An arginine on one of the target's strands was the busiest residue of this site: the starting binder packed against it, hydrogen-bonded to its backbone and paired with its charge. The target was a peptidase C14 caspase domain-containing protein from Nostocales, and the binder was an 86-residue minibinder. All structures and binding outcomes here were computed, and none was measured in an assay.

Target sequence: MAKNWAIAIGINQYNNLQSLNYAKFDAEAMRDWFQNEAQFDQVFLFTEDSEAIPARPPIPTQPTFGNLWRFLRVNFEEKLLEPVDNLWFFFAGHGQRAAGKDYLMLSDSDPGDLEHTAIPANIIPIFKINVSRHFDLF

Starting binder sequence: MSYKVKIAQFNFMLDEDTGETFTVAEIQFLSKKNGKDKIGAVSVEFLEDADLEEVKEELEKEVDEEIGPEDELVEPIYEILKKRYQ

Predicted structure:
């Protein structure tokens, strides 16, 4: 049976970048659309004030690199998407382009160290790779 | 139904090499068709004073060329652009 998963990330408050005004609002609007109109089976929201995901221990949802990377590992590396599943990923926030490569800036990303603190904007390999064992590193 | 990963991004970008700032609306997707993975992406880059209706039309055109009629894929981005256009 196909499941519809949604992840909505919206970041206004940054440690190392100027605050944005609408990214959190955009992510909340997308969460509401996924839940109410599209009626997705699993909808996750990551903003500076979103509620933790119920788990043991609870999974924090502040959009830091550590929180998001742990979330992806636990939910997709260890629980593989079924071939019939759909996943929607929404991101609103800062981005940075360096040497022709675009990065999504998380709340604690360091503009001077993209490779260790930000996520490549070409994010599909993360989800596709969750069906392989190459993600045993974190 | 095939496995699909759909990505929608709405980013305020800084190009570190040029110092330019701009906004990107981007859609990426993965689907499985005939036992193969199909990966694609479409994007529109624009400045703060761009006509957002033209940006929406350009994104819609790019999506139709790459994906075909896939209204659910583009709808979230269009809803956000409509709010900002107001």
């Amino acid at each position: 049976m196909a499941k519809n998963w949604a992840i909505a990330i919206g970041i206004n408050q940054y440690n190392n970048l100027q605050s944005l005004n609408y990214a959190k609002f955009d992510a909340e609007a997308m969460r509401d659309w996924f839940q109410n109109e599209a009626q997705f089976d699993q909808v996750f929201l990551f903003t500076e004030d979103s509620e933790a995901i119920p788990a043991r221990p609870p999974i924090p949802t502040q959009p830091t690199f550590g929180n998001l990377w742990r979330f992806l590992r636990v939910n997709f590396e260890e629980k593989l998407l079924e071939p019939v599943d759909n996943l929607w990923f929404f991101f609103a926030g800062h981005g940075q382009r360096a040497a022709g490569k675009d990065y999504l800036m998380l709340s604690d990303s360091d503009p001077g160290d993209l490779e260790h603190t930000a996520i490549p904007a070409n994010i599909i390999p993360i989800f596709k790779i969750n069906v392989s064992r190459h993600f045993d590193l974190f | 139904m095939s496995y699909k990963v759909k990505i929608a991004q709405f980013n305020f970008m800084l190009d570190e090499d040029t110092g330019e700032t701009f906004t990107v609306a981007e859609i990426q997707f993965l689907s499985k068709k005939n036992g193969k993975d199909k990966i694609g992406a479409v994007s529109v880059e624009f400045l703060e004073d761009a006509d957002l209706e033209e940006v929406k039309e350009e994104l819609e055109k790019e999506v139709d060329e790459e994906i075909g009629p896939e209204d659910e894929l583009v709808e979230p981005i269009y809803e956000i652009l409509k709010k900002r256009y107001q």

The binder's first strand ran alongside the target from L87 to that arginine, R97, joined by backbone hydrogen bonds. Its second and third strands reached the target helix bearing I124 and K128, while its second helix lay against target D26 and M30. Each variant was made from the current lead, initially the starting design.

## Variant 1: Q9→L

Following Q9→L, in the binder's first strand, the complex showed roughly unchanged predicted binding. Glutamine had rested against target L104 and hydrogen-bonded to the backbone of target A121. Leucine kept the first contact, gave up the bond and reached target F89. Added nonpolar packing may have offset the lost polar contact. The substitution was not retained.

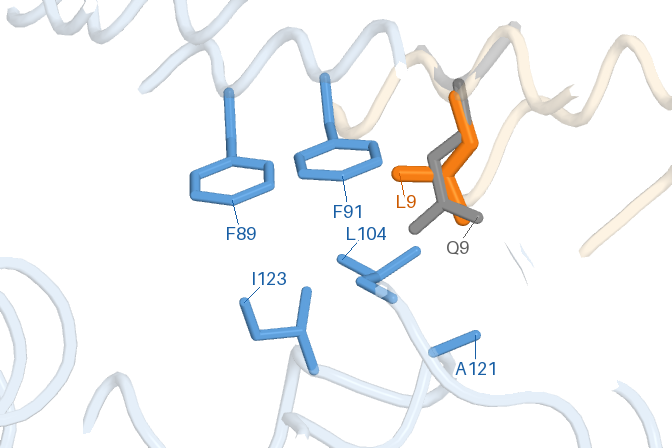
Q9→L, with the old side chain in gray, the new one in orange and target F89, F91, L104, A121 and I123 in blue. Each close-up shows one of several predicted models, with close polar atoms joined by dashes; the text counts only contacts that most of the models share.

## Variant 2: Y3→E

The prediction marked Y3→E as probably a worse binder. At the beginning of the first strand, tyrosine had made no consistent target contact, and glutamate only grazed target N86. Elsewhere, binder E16 moved its packing from target A98 to Q96. These contacts did not clearly explain the decline, though glutamate generally favors strands less than tyrosine does.

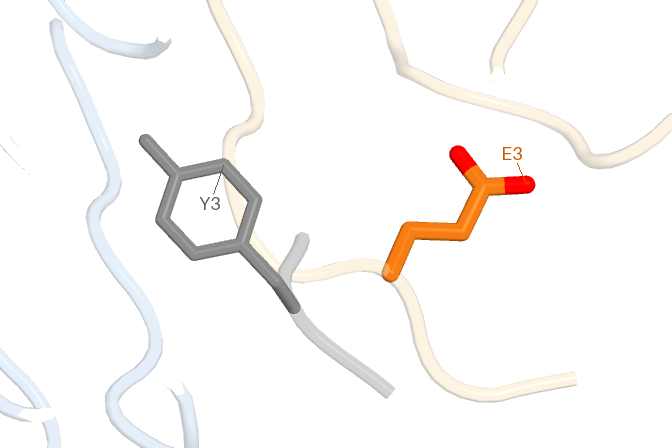
Y3→E, with the old binder overlaid on the new pose and no target residue near enough to draw.

## Variant 3: E72→Q

Benchmarked against the current lead, the E72→Q variant ranked about equally for predicted binding. The glutamate, in a binder loop, had leaned on target W88, whereas glutamine found no lasting partner. That contact and the negative charge therefore seemed to contribute little. The current lead stayed as it was.

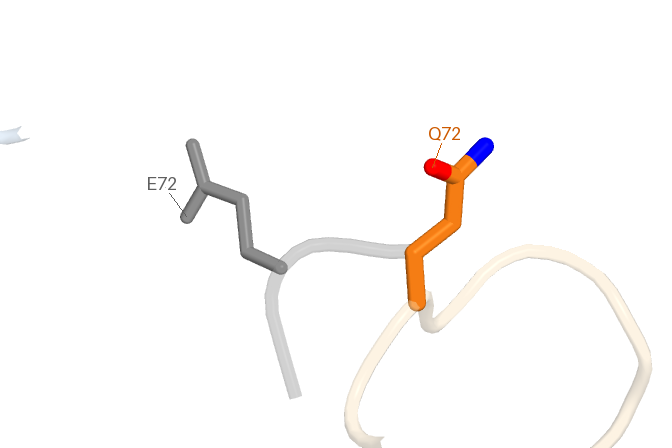
E72→Q, with the old binder superimposed on the new pose and no target residue within drawing range.

## Variant 4: M13→Y

Scoring M13→Y suggested poorer binding to the target. Both side chains, late in the first strand, lay against target G95, Q96, R97 and D102. With tyrosine, however, binder L14 lost its backbone hydrogen bond to target G95, and binder F12 came away from target H94. A rigid ring may have disturbed the strand pairing where flexible methionine could adapt.

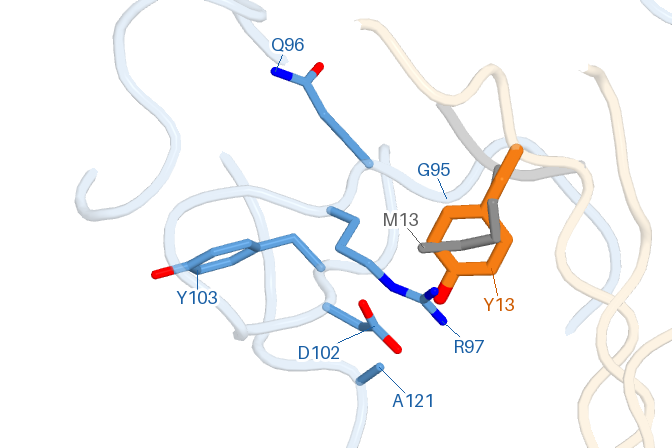
M13→Y beside target G95, Q96, R97 and D102.

## Variant 5: A8→W

Following A8→W, the modelled complex showed impaired binding. Alanine, midway along the first strand, had made backbone hydrogen bonds to target F89 and F91. Tryptophan preserved these and added packing against target M30 and W88, but binder F12 lost target H94 and binder E16 lost target A98. Accommodating the large ring probably came at the expense of the fit farther along.

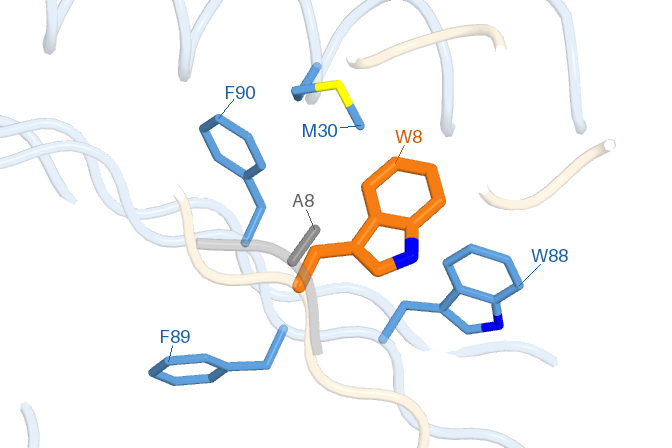
A8→W among target M30, W88, F89 and F90.

## Variant 6: F22→L and I77→L

F22→L with I77→L was computed to be probably a worse binder. In the second strand, phenylalanine had covered target R97, a contact leucine did not maintain. In the second helix, L77 reached target F90, where isoleucine had had no regular partner. Binder D15 gained a salt bridge to target R97, while binder D17 lost its bond to the backbone of target A99. Removing an aromatic ring from an arginine was a plausible cost, but neither substitution was tested alone.

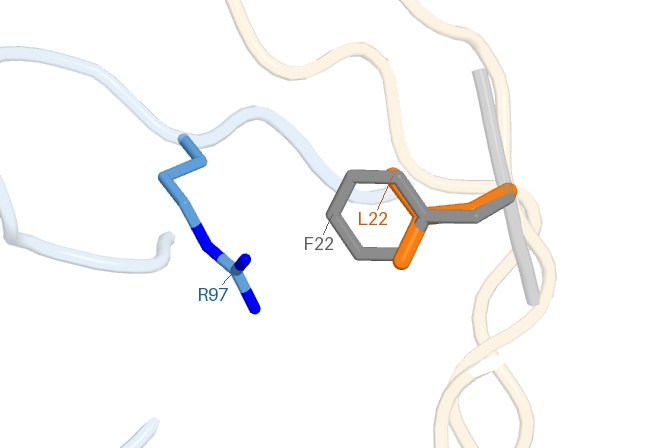
F22→L next to target R97.

## Variant 7: K83→I

Compared with the current lead, the K83→I variant ranked lower for predicted binding. Lysine, in the second helix, had touched target F25; isoleucine instead met target M30 and W33, and the binder shifted. The backbone of target L87 now paired with binder A8 in place of binder K4. The new hydrophobic contacts thus appeared to come with a slip in strand register, the alignment that determines which residues pair.

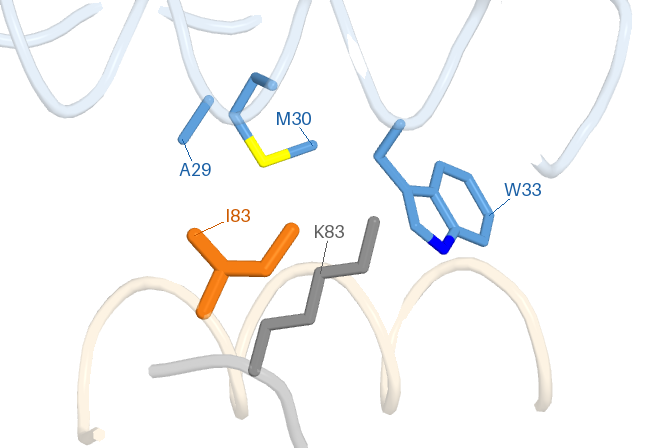
K83→I near target A29, M30 and W33, with the old binder overlaid on the new pose.

## Variant 8: V5→I

The calculation for V5→I suggested poorer binding. Valine, in the first strand, had contacted target L87 and F127, and isoleucine kept only F127. Binder F12 also lost target H94, and binder D17 its bond to target A99. The extra carbon apparently bought no better fit in this setting, and the starting design remained the current lead.

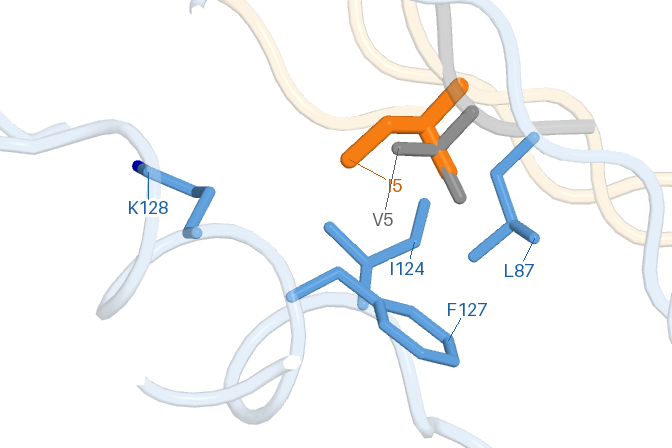
V5→I with target L87, I124, F127 and K128.

## Variant 9: R84→P

Following R84→P, predicted binding was impaired. From the second helix, arginine had rested on target Y22 and formed a salt bridge with target D26. Proline did neither and merely brushed target F90. The binder moved, losing the backbone bond between its K4 and target L87. Loss of the charge pair could account for this, perhaps compounded by proline's tendency to disrupt helices.

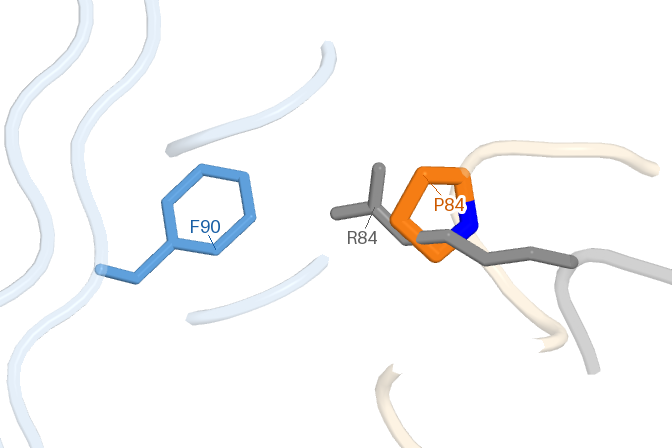
R84→P near target F90, with the old binder superimposed on the new pose.

## Variant 10: Q28→H and P76→I

The prediction marked Q28→H with P76→I as probably a far worse binder. Glutamine, in the second strand, had hydrogen-bonded to the backbone of target A121 and I123 and packed against target I124. Proline, in the second helix, had sat against target M30 and W88. The variant could not be placed reliably on the target, so its contacts were unknown. Histidine may have missed glutamine's bonding geometry, or isoleucine may have altered the helix's fit; the two effects could not be separated.

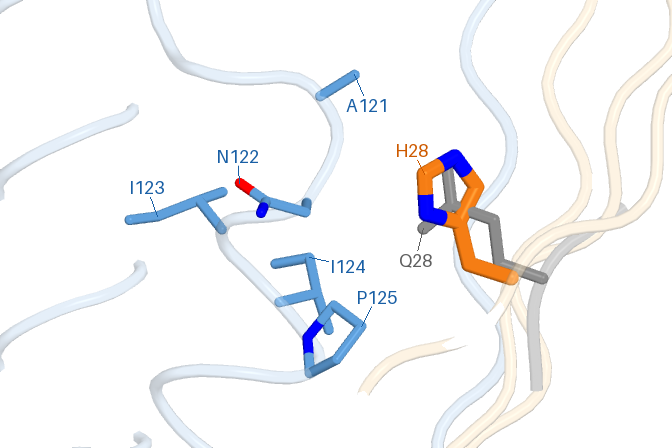
Q28→H beside the target segment from A121 to P125.

## Variant 11: F22→Y and E45→R

Against the current lead, the variant carrying F22→Y and E45→R ranked lower for computed binding. Both positions had engaged target R97, the second-strand phenylalanine by packing and the third-strand glutamate by a salt bridge. Tyrosine scarcely reached it, and the new arginine held no target contact, although binder D15 picked up a salt bridge to target R97. Reversing a charge near that arginine was a likely liability, but the ring substitution may also have contributed.

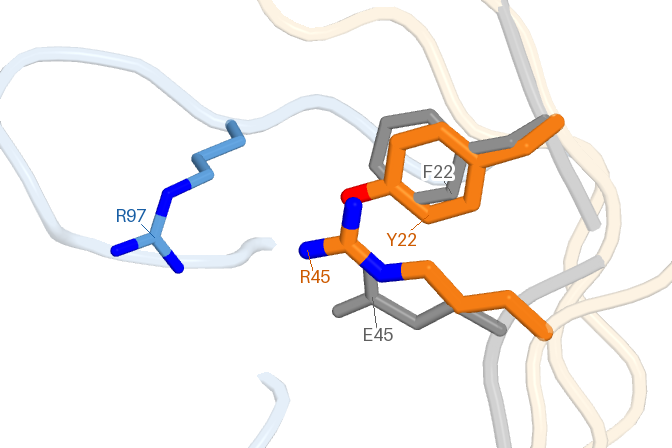
F22→Y and E45→R around target R97.

## Variant 12: F10→L

Scoring F10→L suggested better binding in the model. Phenylalanine, in the first strand, had engaged the target through backbone hydrogen bonds to F91 and G93. Leucine kept these and also settled against target F90, while binder V5 lost contact with target L87. The smaller, more adaptable side chain probably fitted better beside the target's ring. This variant became the current lead.

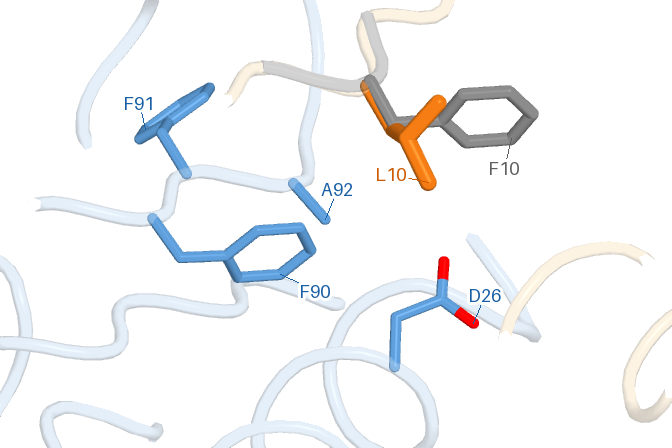
F10→L with target D26, F90, F91 and A92.

## Variant 13: V5→I

Following V5→I, now alongside binder L10, the complex showed essentially unchanged predicted binding. In this lead valine touched target I124, and isoleucine reached both I124 and F127 on that helix. Binder K4 lost a hydrogen bond to the backbone of target P83, possibly cancelling the gain. A previously unfavorable substitution was thus neutral here, and valine stayed.

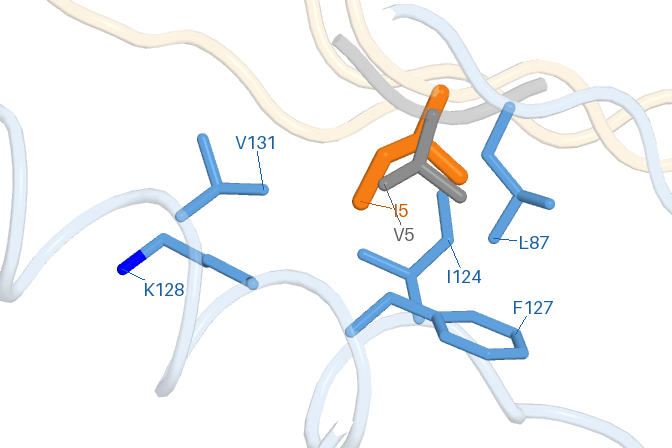
V5→I facing target L87, I124, F127, K128 and V131.

## Variant 14: Q9→M

Q9→M was computed to be probably a neutral change. Methionine kept the first strand's contact with target L104 and replaced glutamine's hydrogen bond with packing against target A121 and I123. The nonpolar surroundings seemed to accept a flexible hydrophobic chain without rewarding it, and the current lead was unchanged.

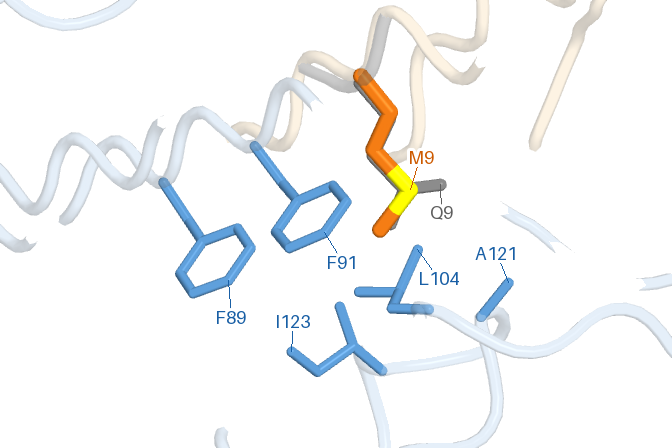
Q9→M among target F89, F91, L104, A121 and I123.

## Variant 15: R84→M

Benchmarked against the current lead, the R84→M variant ranked lower for predicted binding. Methionine exchanged arginine's contact with target Y22 and salt bridge to D26 for packing on target D26, M30 and F90. The binder shifted, and its A8 replaced its K4 as the backbone partner of target L87. Methionine suits helices, so the decline with both methionine and proline pointed to arginine's own interactions as an anchor for the pose.

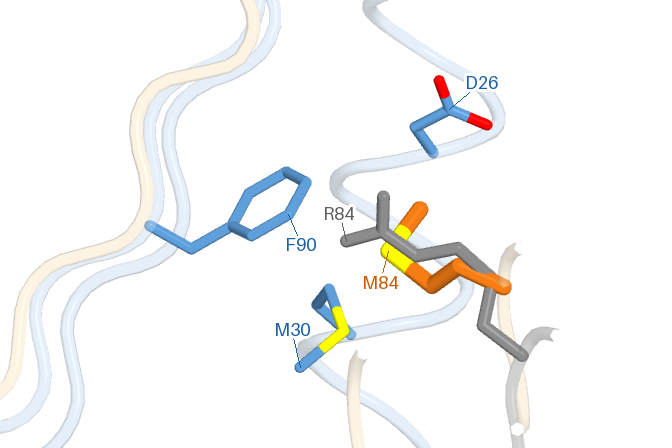
R84→M near target D26, M30 and F90, with the old binder overlaid on the new pose.

## Variant 16: Q9→L

Scoring Q9→L, this time beside binder L10, suggested better predicted binding. Leucine held the contact with target L104 and dropped the hydrogen bond to target A121, so the contacts alone did not explain the gain. The same substitution had been neutral beside binder F10, suggesting that the neighbor influenced how well leucine suited this nonpolar patch. The variant, carrying L9 and L10, became the current lead.

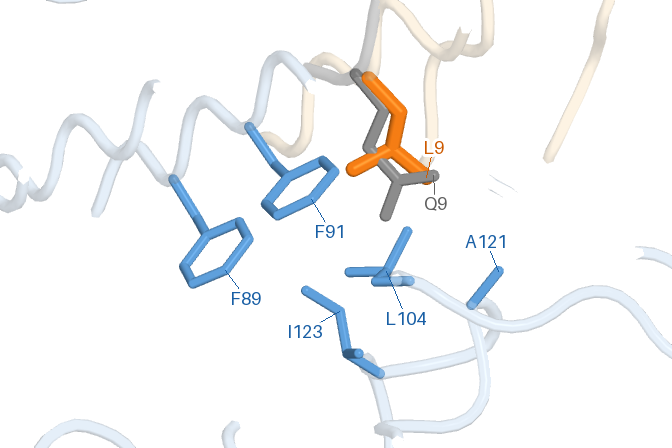
Q9→L surrounded by target F89, F91, L104, A121 and I123.

## Variant 17: F12→D

Following F12→D, the modelled complex showed impaired binding. Phenylalanine, in the first strand, had packed against target L20 and H94 while its backbone bonded to target G93 and G95. Aspartate retained only the H94 contact. Binder V5 and I7 also lost target F127, and binder L10 lost target F90. In this background, the small charged residue appeared to loosen the strand, and the variant was set aside.

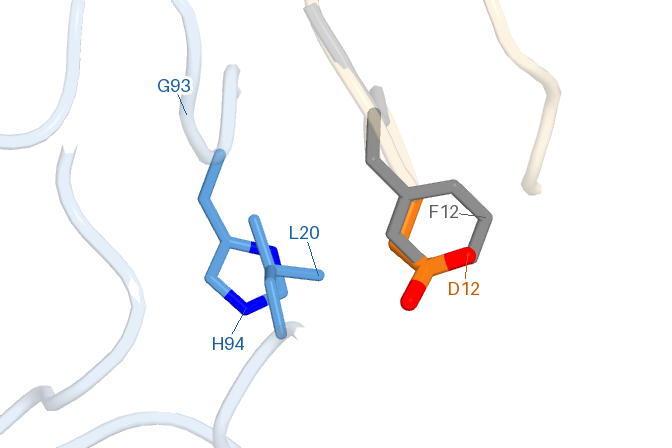
F12→D beside target L20, G93 and H94.

## Variant 18: F12→D and D37→E

The prediction marked F12→D with D37→E as probably a better binder. This time aspartate kept phenylalanine's contact with target L20 and its backbone bonds to target G93 and G95, though not the packing on H94. In the third strand, glutamate preserved the salt bridge to target K128 and also packed against that lysine, plausibly through its longer reach. Only D37→E distinguished this variant from the preceding one, so it accounted for the reversal; whether binder D12 helped or was merely tolerated remained unknown. Both substitutions were carried forward.

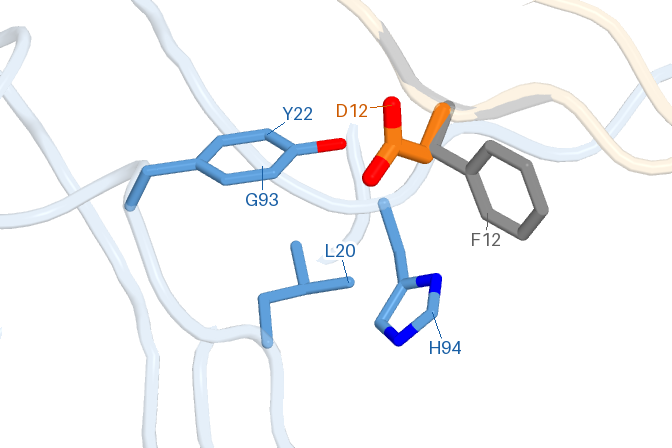
F12→D with target L20, Y22, G93 and H94.

## The overall best design

The highest-ranked design combined Q9→L, F10→L, F12→D and D37→E. Its predicted binding was far better than that of the start, and its interface was modelled with confidence.

Final binder sequence: MSYKVKIALLNDMLDEDTGETFTVAEIQFLSKKNGKEKIGAVSVEFLEDADLEEVKEELEKEVDEEIGPEDELVEPIYEILKKRYQ

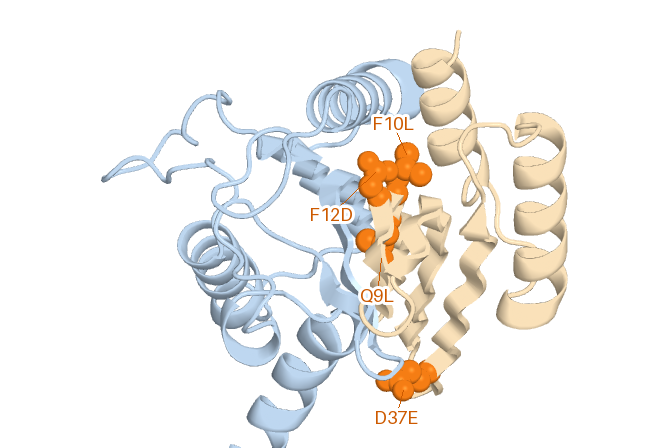
The whole final complex, with the target in pale blue, the binder in pale orange and the side chains that differ from the start as orange spheres.

## What the target favored

The predictions favored a binder strand, from K4 to L14 and continuing into loop residue E16, paired in register with the target backbone from D85 to R97. Moderately sized nonpolar side chains suited it: binder V5 and I7 toward the target's I123–F127 patch, binder L9 against target F89 and L104, and binder L10 against target F90. Alanine was preferred to tryptophan at binder position 8, and methionine to tyrosine at 13.

Around that strand, the predictions favored complementary charges: binder R84 for target D26, binder E37 for target K128 and, less certainly, binder E45 with the F22 ring for target R97. Binder Q28 and P76 seemed worth preserving, although they were only changed together. The models disfavored bulky rings at binder positions 8 and 13, glutamate at 3, aspartate at 12 without glutamate at 37, and nonpolar replacements for binder K83 or R84, which came with a displaced binder and altered strand pairing.